The target is the HTH-type transcriptional repressor NsrR from Enterobacterales: MQLTSFTDYGLRALIYMASLPPDKMTSISEVTEVYGVSRNHMVKIINQLSRVGFVTAVRGKNGGIRLGKPAETIRLGDVVRALEPLSLVNCNSTFCHITPACRLKQVLQQGVQNFLEELDSHTLADMVEDNPSLYKLLLVE

The starting design is a 64-residue minibinder: DSKEELFDRALEYGERALENGEIDENALIFFLFYVTDLLEKNEITSDEDIDRAFAEFVDEYLNS

In silico complex, binder last:
């Protein structure tokens, strides 16, 4: 099982922002340089992250983007819920009357919930705190 | 045209404006916020609507 690239780079963008000094703004260009991802892809990611409150954009010449709330309050599971399509089975009332299909759906849904609950026990801050190897990989000297 | 397709065309429009120096990267972000809001309200349904939205955005953004 693999997260979509949208969710993957969404998490990476947030981790990069969390790794910056407090109150330091960044830009889409800076994030794309760090990860080598297309601007068009990152723009869409940042747009969605801003809509759900994980990123804040500031107007003006000295503006940019930053985390929308403290990194220690951002749970990884909440980010994945906001970015990842997590429906594993499309079931409507006509199709779901078959008992074996309903049980499979329930089992798969429980698996997704267990995955999200593990992610809920970790914050964005946990990913960057006391992680000097990460800071070396993110820095563009 | 779907909302996703219209957003993609607005993004292309904004990227061209950025490349031409009409807006900066921060303005591009706010233009796309504006486009998203208009799409949700069904106020963008064509490329002409995108042109109008960009003109309105630039006028308001540069005067704020």
């Amino acid at each position: 099982m693999q997260l979509t690239s949208f969710t993957d780079y969404g998490l990476r963008a947030l981790i990069y922002m969390a790794s910056l000094p407090p109150d330091k703004m960044t830009s889409i260009s800076e994030v794309t340089e760090v990860y080598g991802v297309s601007r068009n892809h990152m723009v869409k990611i940042i747009n969605q992250l801003s809509r759900v409150g994980f990123v804040t954009a500031v107007r003006g010449k000295n503006g940019g983007i930053r985390l929308g709330k403290p990194a220690e309050t951002i749970r990884l599971g909440d980010v994945v819920r906001a970015l990842e399509p997590l429906s594993l089975v499309n079931c409507n009332s006509t199709f779901c009357h078959i008992t074996p299909a309903c049980r499979l759906k329930q089992v798969l849904q429980q698996g997704v919930q267990n995955f999200l609950e593990e992610l809920d026990s970790h914050t964005l801050a946990d990913m960057v705190e006391d992680n000097p190897s990460l800071y070396k990989l993110l820095l563009v000297e | 045209d779907s909302k996703e397709e219209l957003f993609d065309r607005a993004l292309e429009y904004g990227e061209r404006a950025l490349e031409n120096g009409e807006i900066d990267e921060n303005a591009l972000i706010f233009f796309l916020f504006y486009v998203t809001d208009l799409l949700e309200k069904n106020e963008i349904t064509s490329d002409e609507d995108i042109d109008r939205a960009f003109a309105e955005f630039v006028d308001e953004y540069l005067n704020s």

The site on the target combines a helical surface (Ile28, Ser29, Arg39, Asn40, Val43, Lys44, Ile46, Asn47, Ser50 and Arg51) with strand and loop residues (Ala57 to Gly60 and Gly63 to Ile65). The binder's first helix lies against target Arg39, Asn40, Val43, Lys44 and Asn47. Its second helix runs from target Ile28 to target Arg51, and its third touches target Arg59. Below, target residues are always labelled as such, and all others belong to the binder. All structures and binding effects are computed rather than measured, and may be mistaken.

In trial 1, the main point about Phe7 to Trp is that it leaves the predicted interaction about the same. In the first helix, Phe7 rests against target Lys44 and Asn47, whereas the larger indole rests against target Val43 and Lys44. Leu11 also loses its contact with target Val43, so the extra bulk appears only to redistribute packing. Phe7 stays.

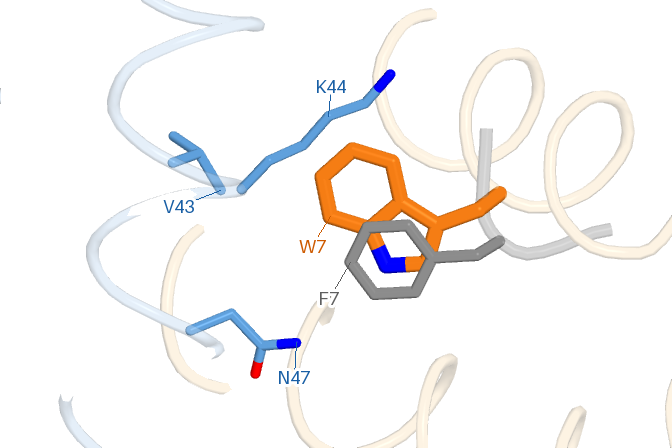
Phe7 to Trp near target Val43, Lys44 and Asn47, with the old side chain gray, the new one orange and target residues blue. These views use one predicted model apiece and draw its polar contacts as dashes; the discussion ignores those that don't recur across predictions.

In trial 2, the binder bearing Glu25 to Leu is predicted to stick far worse than the running best. In the second helix, Glu25 hydrogen-bonds to the backbone of target Ile28 and Ser29 and to the latter's side chain, and forms a salt bridge with target Arg39. Leucine can supply none of these bonds, a likely reason that the variant cannot be placed reliably. Glu25 is retained.

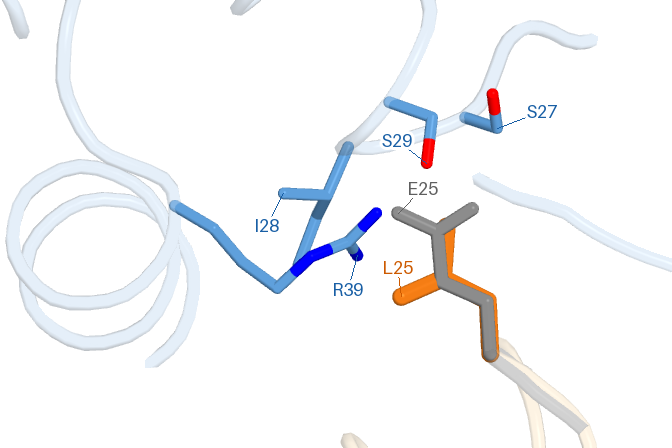
Glu25 to Leu, overlaid on the earlier pose, near target Ile28, Ser29 and Arg39.

With Leu32 to Ser, Phe33 to Ser, Glu40 to Tyr and Tyr61 to Leu, the trial 3 binder is expected to bind much as before. The serines give up packing on target Val43, Asn47, Ser50 and Ala57, the salt bridge to target Arg51 disappears, and Leu61 only grazes target Arg59. Although Leu28 gains contact with target Val43, the contacts do not explain why so many losses are tolerated. The set is not adopted.

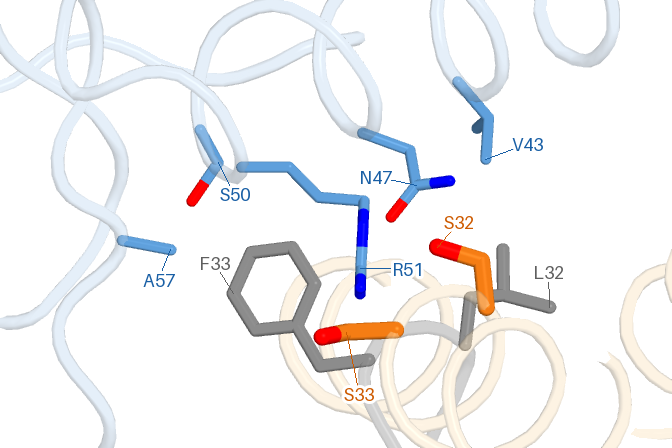
Phe33 to Ser and Leu32 to Ser near target Val43, Asn47, Ser50, Arg51 and Ala57.

For Leu18 to Gln in trial 4, the prediction is that binding is flat. Both side chains merely brush target Arg39 from the first helix, and Glu15 stops packing against that arginine. So marginal a contact may leave little to choose between a hydrocarbon and an amide. Leu18 stays.

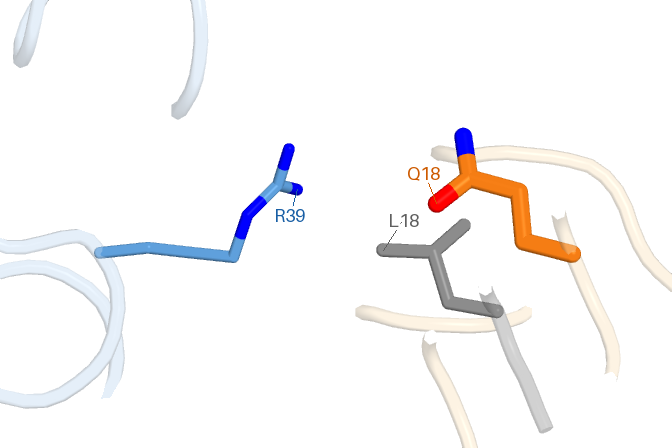
Leu18 to Gln beside target Arg39.

Trial 5 introduces Asn26 to Asp; the binder is now predicted to bind less readily. Asn26, in the second helix, hydrogen-bonds to the backbone of target Val58 and Gly60, while the variant has no dependable pose. Aspartate is similar in shape but charged and lacks the amide's donor, which suggests that this stretch of backbone needs a donor or a neutral partner. Asn26 is kept.

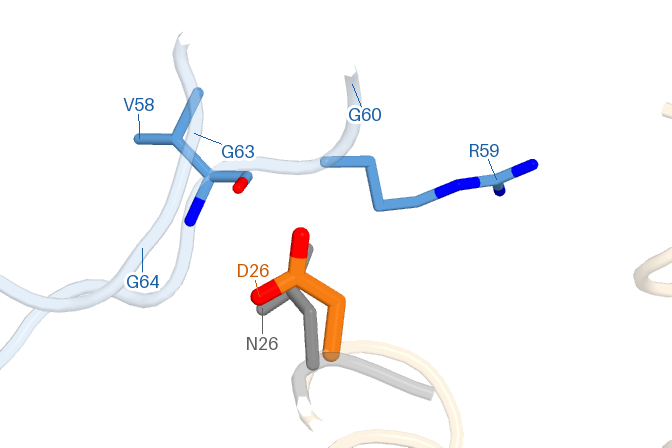
Asn26 to Asp near target Val58, Arg59 and Gly60.

In trial 6, the point to note about Glu15 to Ser is that it strengthens the predicted interaction. Glu15, in the first helix, forms a salt bridge with target Arg39; serine instead hydrogen-bonds to target Asn40. Glu19 takes over the arginine, while Glu25 loses its own bridge to it and Asn26 its bond to target Gly60. The shorter, neutral residue may relieve a crowding of acids around one positive charge. This variant becomes the running best.

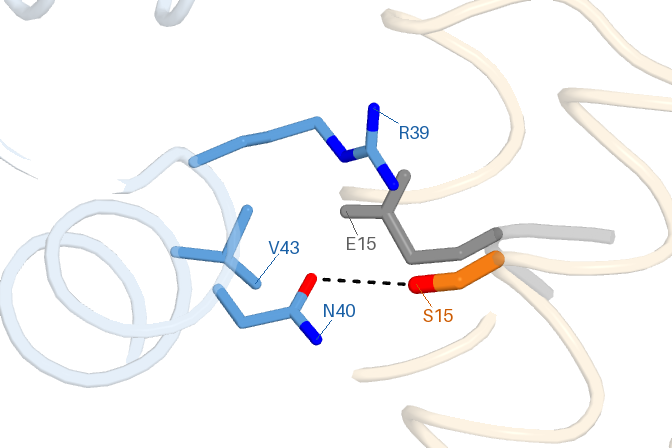
Glu15 to Ser near target Arg39, Asn40 and Val43.

In trial 7, the binder bearing Asn63 to Gly is modelled to stick about as well as the running best. Neither residue makes lasting contact with the target from this C-terminal loop, so removing the side chain presumably costs the interface nothing. Asn63 remains.

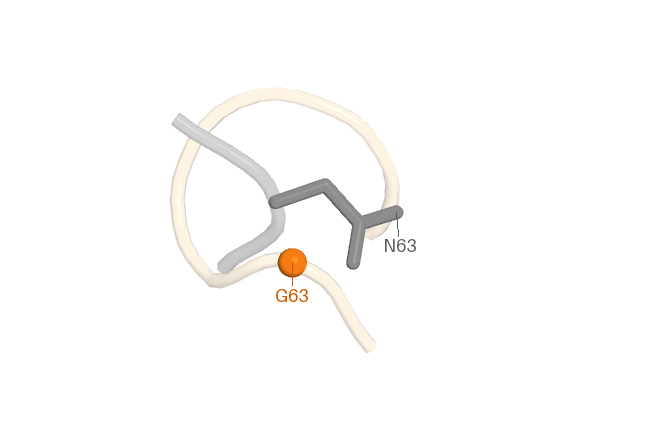
Asn63 to Gly, with no target residue close enough to show.

With Ile29 to Leu, the trial 8 binder is predicted to bind more avidly. From the second helix, isoleucine packs against target Ile28, whereas leucine reaches both target Ile28 and Ile46. Contact with target Val43 also passes from Leu11 to Leu32. Moving the branch point one carbon outward seems to fit this hydrophobic patch better without adding volume. Leu29 is carried forward.

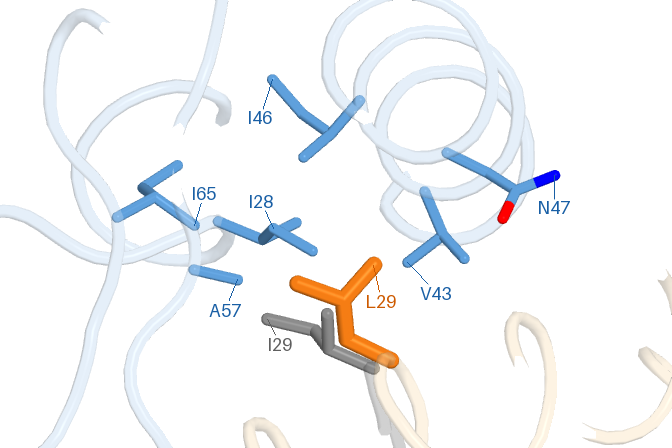
Ile29 to Leu among target Ile28, Val43, Ile46, Asn47, Ala57 and Ile65.

For Phe7 to Tyr in trial 9, the prediction is that binding is down. The ring remains against target Lys44, but packing on target Asn47 gives way to a hydrogen bond. In this background, the bond may not repay the lost packing and the cost of removing water from a hydroxyl. The running best is unchanged.

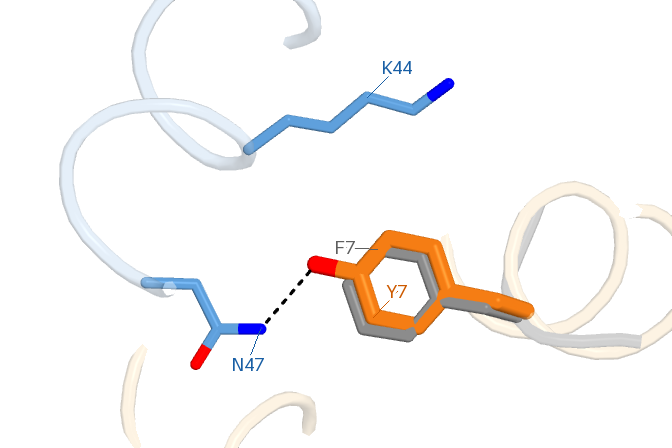
Phe7 to Tyr beside target Lys44 and Asn47.

Trial 10 introduces Glu12 to Asp; the binder is expected to bind as before. Glu12, in the first helix, has no persistent partner on the target, and aspartate only skims target Asn40. Shortening a peripheral side chain while keeping its charge appears to matter little, and Glu12 stays.

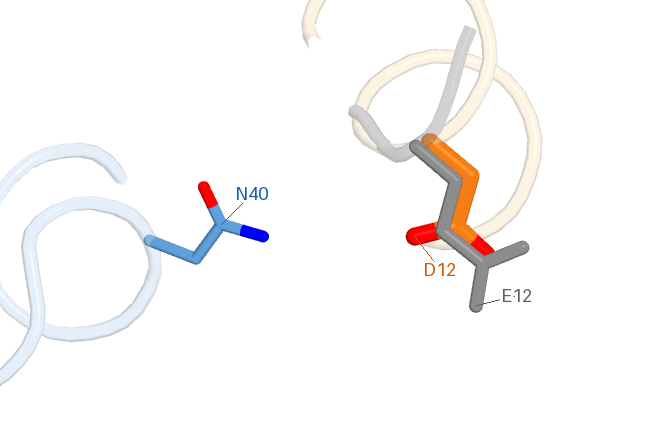
Glu12 to Asp beside target Asn40.

In trial 11, the main point about Asp8 to Glu is that it leaves the computed interaction essentially alone. Either acid forms a salt bridge from the first helix to target Lys44, whose flexibility probably accommodates both lengths. Phe7 loses its packing on target Asn47 without evident cost. Asp8 is retained.

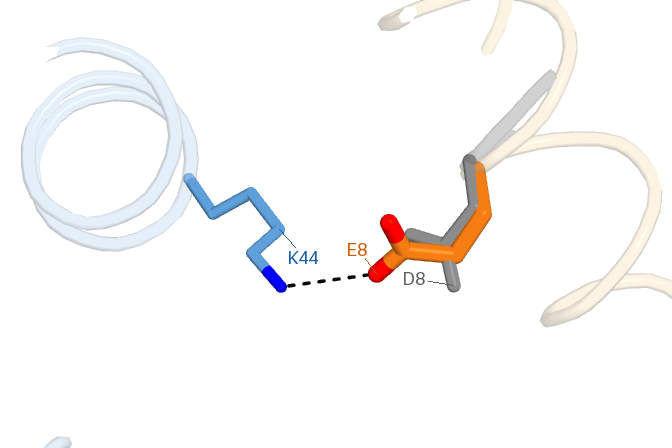
Asp8 to Glu beside target Lys44.

In trial 12, the binder bearing Glu25 to His is predicted to stick far worse than the running best. Glu25 has no salt bridge at this stage but still hydrogen-bonds to target Ile28 and Ser29, and the histidine variant yields no trustworthy pose. Since both a polar ring and leucine fare badly, the site seems to call for the reach and hydrogen-bond acceptors of glutamate, which stays.

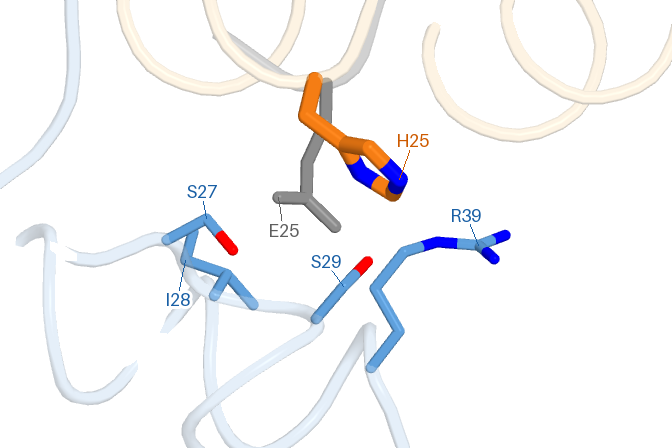
Glu25 to His, overlaid on the earlier pose, near target Ile28, Ser29 and Arg39.

With Leu11 to Asn, the trial 13 binder is expected to bind far less avidly. Leu11, in the first helix, lies against target Asn40 and Lys44, whereas asparagine scarcely reaches the former. The bridge from Glu19 to target Arg39 is lost as well. A nonpolar side chain here probably helps seat the helix, even against polar residues, whose carbon atoms offer a packing surface. Leu11 is kept.

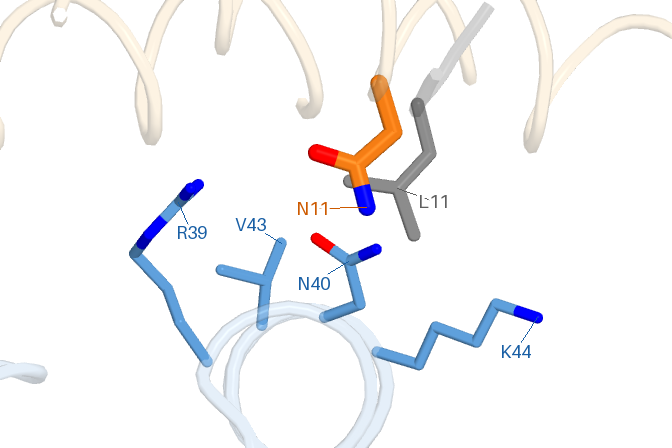
Leu11 to Asn near target Arg39, Asn40, Val43 and Lys44.

For Leu18 to Val, Leu32 to Ala, Phe33 to Met and Ser64 to Gln in trial 14, the prediction is that binding is up. Val18 preserves packing on target Arg39, Ala32 and Met33 touch the target more lightly than their predecessors, and position 64 still only grazes target Arg59. Elsewhere, Leu11 regains target Val43, and target Arg39 acquires a hydrogen bond from Ser15 and a salt bridge from Glu25. Phe7 loses its packing on target Asn47, and Glu25 loses part of its contact with target Ser29. Less bulk on the second helix may let the binder settle differently, but no single substitution can be credited. All four are carried forward.

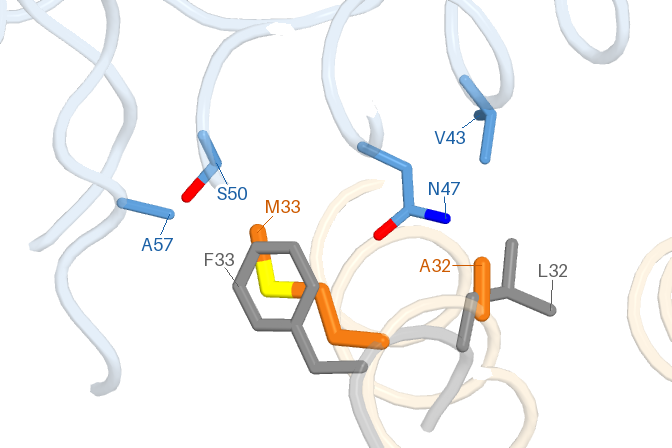
Phe33 to Met and Leu32 to Ala near target Val43, Asn47, Ser50 and Ala57.

Trial 15 introduces Glu19 to Lys, Leu29 to Val, Phe30 to Leu and Glu40 to Lys; the binder is now predicted to bind far less readily. The charge reversals remove salt bridges to target Arg39 and Arg51, leaving Lys40 near the latter's positive charge. Val29 contacts target Ile28 instead of target Ile46, and Leu30 lacks the ring's contact with target Val58. Repulsion and reduced packing may both contribute, in unknown shares. None of the four is kept.

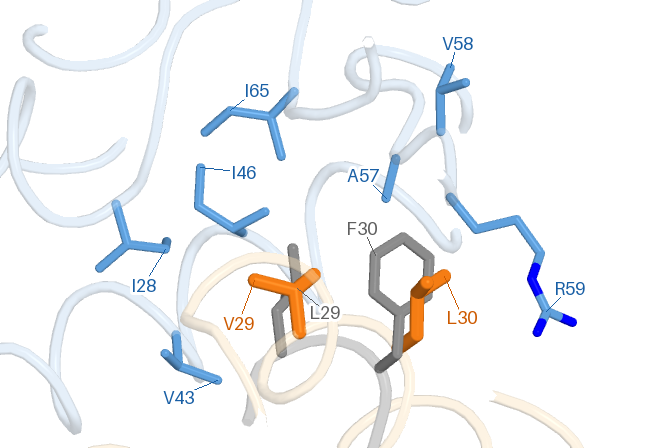
Leu29 to Val and Phe30 to Leu near target Ile28, Ile46, Ala57, Val58 and Arg59.

In trial 16, the point to note about Ser15 to Leu, Glu19 to Ser, Leu28 to Phe and Phe30 to Gln is that together they greatly weaken the predicted interaction. Target Arg39 loses its hydrogen bond from position 15, its salt bridge from position 19 and packing from positions 18, 25 and 28. Gln30 keeps target Arg59 but lets go of target Ala57 and Val58. Hydrogen bonds regained by Glu25 and Asn26 apparently cannot offset losses in two regions, and the set is dropped.

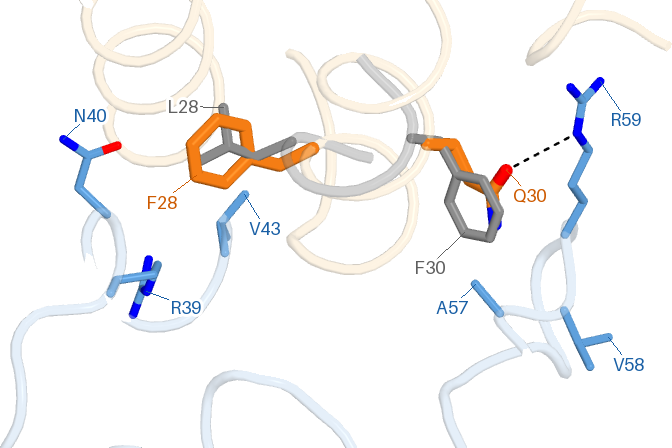
Phe30 to Gln and Leu28 to Phe near target Arg39, Val43, Ala57, Val58 and Arg59.

In trial 17, the binder bearing Phe7 to Tyr is predicted to stick better than the running best. As in trial 9, tyrosine rests on target Lys44 and hydrogen-bonds to target Asn47. Here, however, Phe7 has no packing on that asparagine to surrender. Leu11 also gains a backbone hydrogen bond to target Asn40, and Glu25 recovers fuller contact with target Ser29. The opposite outcomes suggest that the trial 14 substitutions have altered the setting in the hydroxyl's favor. Tyr7 is carried forward.

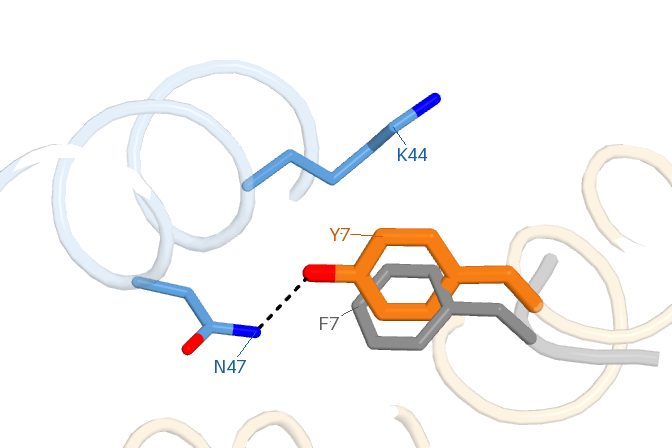
Phe7 to Tyr beside target Lys44 and Asn47.

With Leu11 to Val, the trial 18 binder is expected to bind much as before. Valine still packs against target Asn40 and Lys44, although the backbone hydrogen bond and the contact with target Val43 are lost. Ser15 gains a bond to target Asn40. Set beside the asparagine result, this suggests that nonpolar character matters more here than exact length. Leu11 stays.

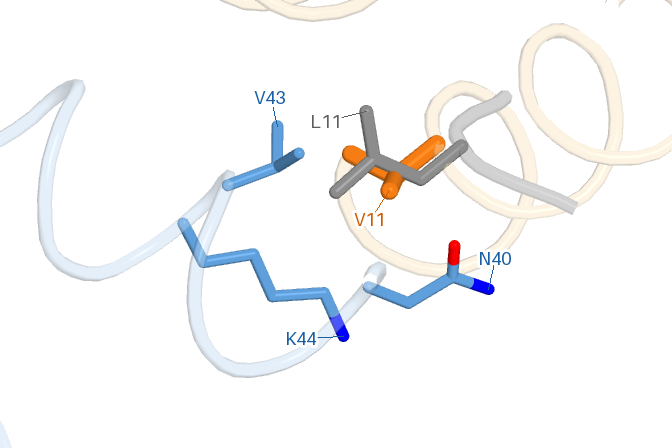
Leu11 to Val near target Asn40, Val43 and Lys44.

For Glu19 to Asp in trial 19, the prediction is that binding is flat. The shorter acid preserves the salt bridge from the first helix to target Arg39, and Ser15 adds a hydrogen bond to target Asn40. Charge seems to count for more than reach at this position. Glu19 remains.

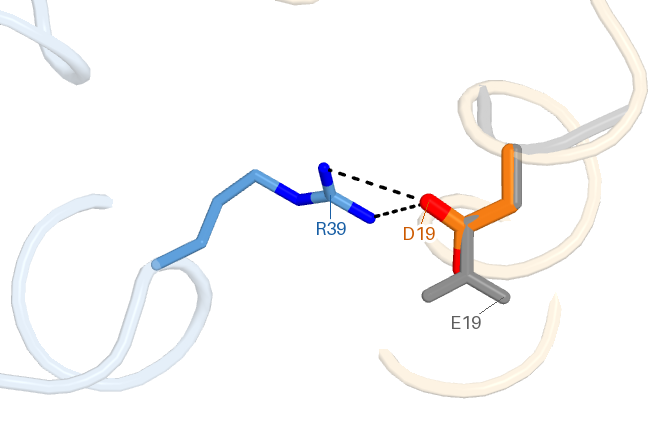
Glu19 to Asp beside target Arg39.

The best design overall is that of trial 17: DSKEELYDRALEYGSRAVENGEIDENALLFFAMYVTDLLEKNEITSDEDIDRAFAEFVDEYLNQ

It differs from the start by Phe7 to Tyr, Glu15 to Ser, Leu18 to Val, Ile29 to Leu, Leu32 to Ala, Phe33 to Met and Ser64 to Gln. It is predicted to bind far better than the starting design, and its interface is modelled with confidence.

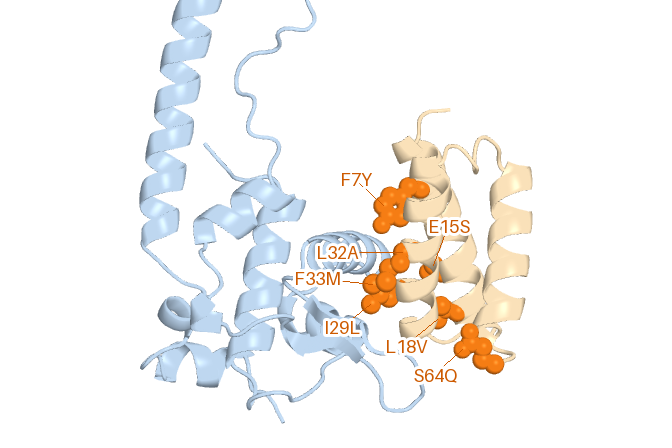
The final complex, with the target pale blue, the binder pale orange and side chains that differ from the start as orange spheres.

On the second helix, the predictions favor glutamate at position 25 against target Ile28 and Ser29, asparagine at 26 for the backbone of target Val58, and leucine at 29 to reach target Ile46. They also support Phe30 across target Ala57 to Arg59 and Leu28 against target Arg39 and Val43, although these are varied only in combinations. Thr36 and Glu40 supply polar partners for target Asn47 and Arg51, but the Glu40 bridge is dispensable in one combination, and positions 32 and 33 need not be bulky.

On the first helix, they favor a nonpolar residue at 11, serine over glutamate at 15, and acids of either length at 8 and 19, facing target Lys44 and Arg39 respectively. An aromatic ring suits position 7, with tyrosine preferred only in the later background. They disfavor leucine or histidine at 25, aspartate at 26, asparagine at 11, and combinations that strip the target's arginines of acidic partners while thinning the packing around position 30.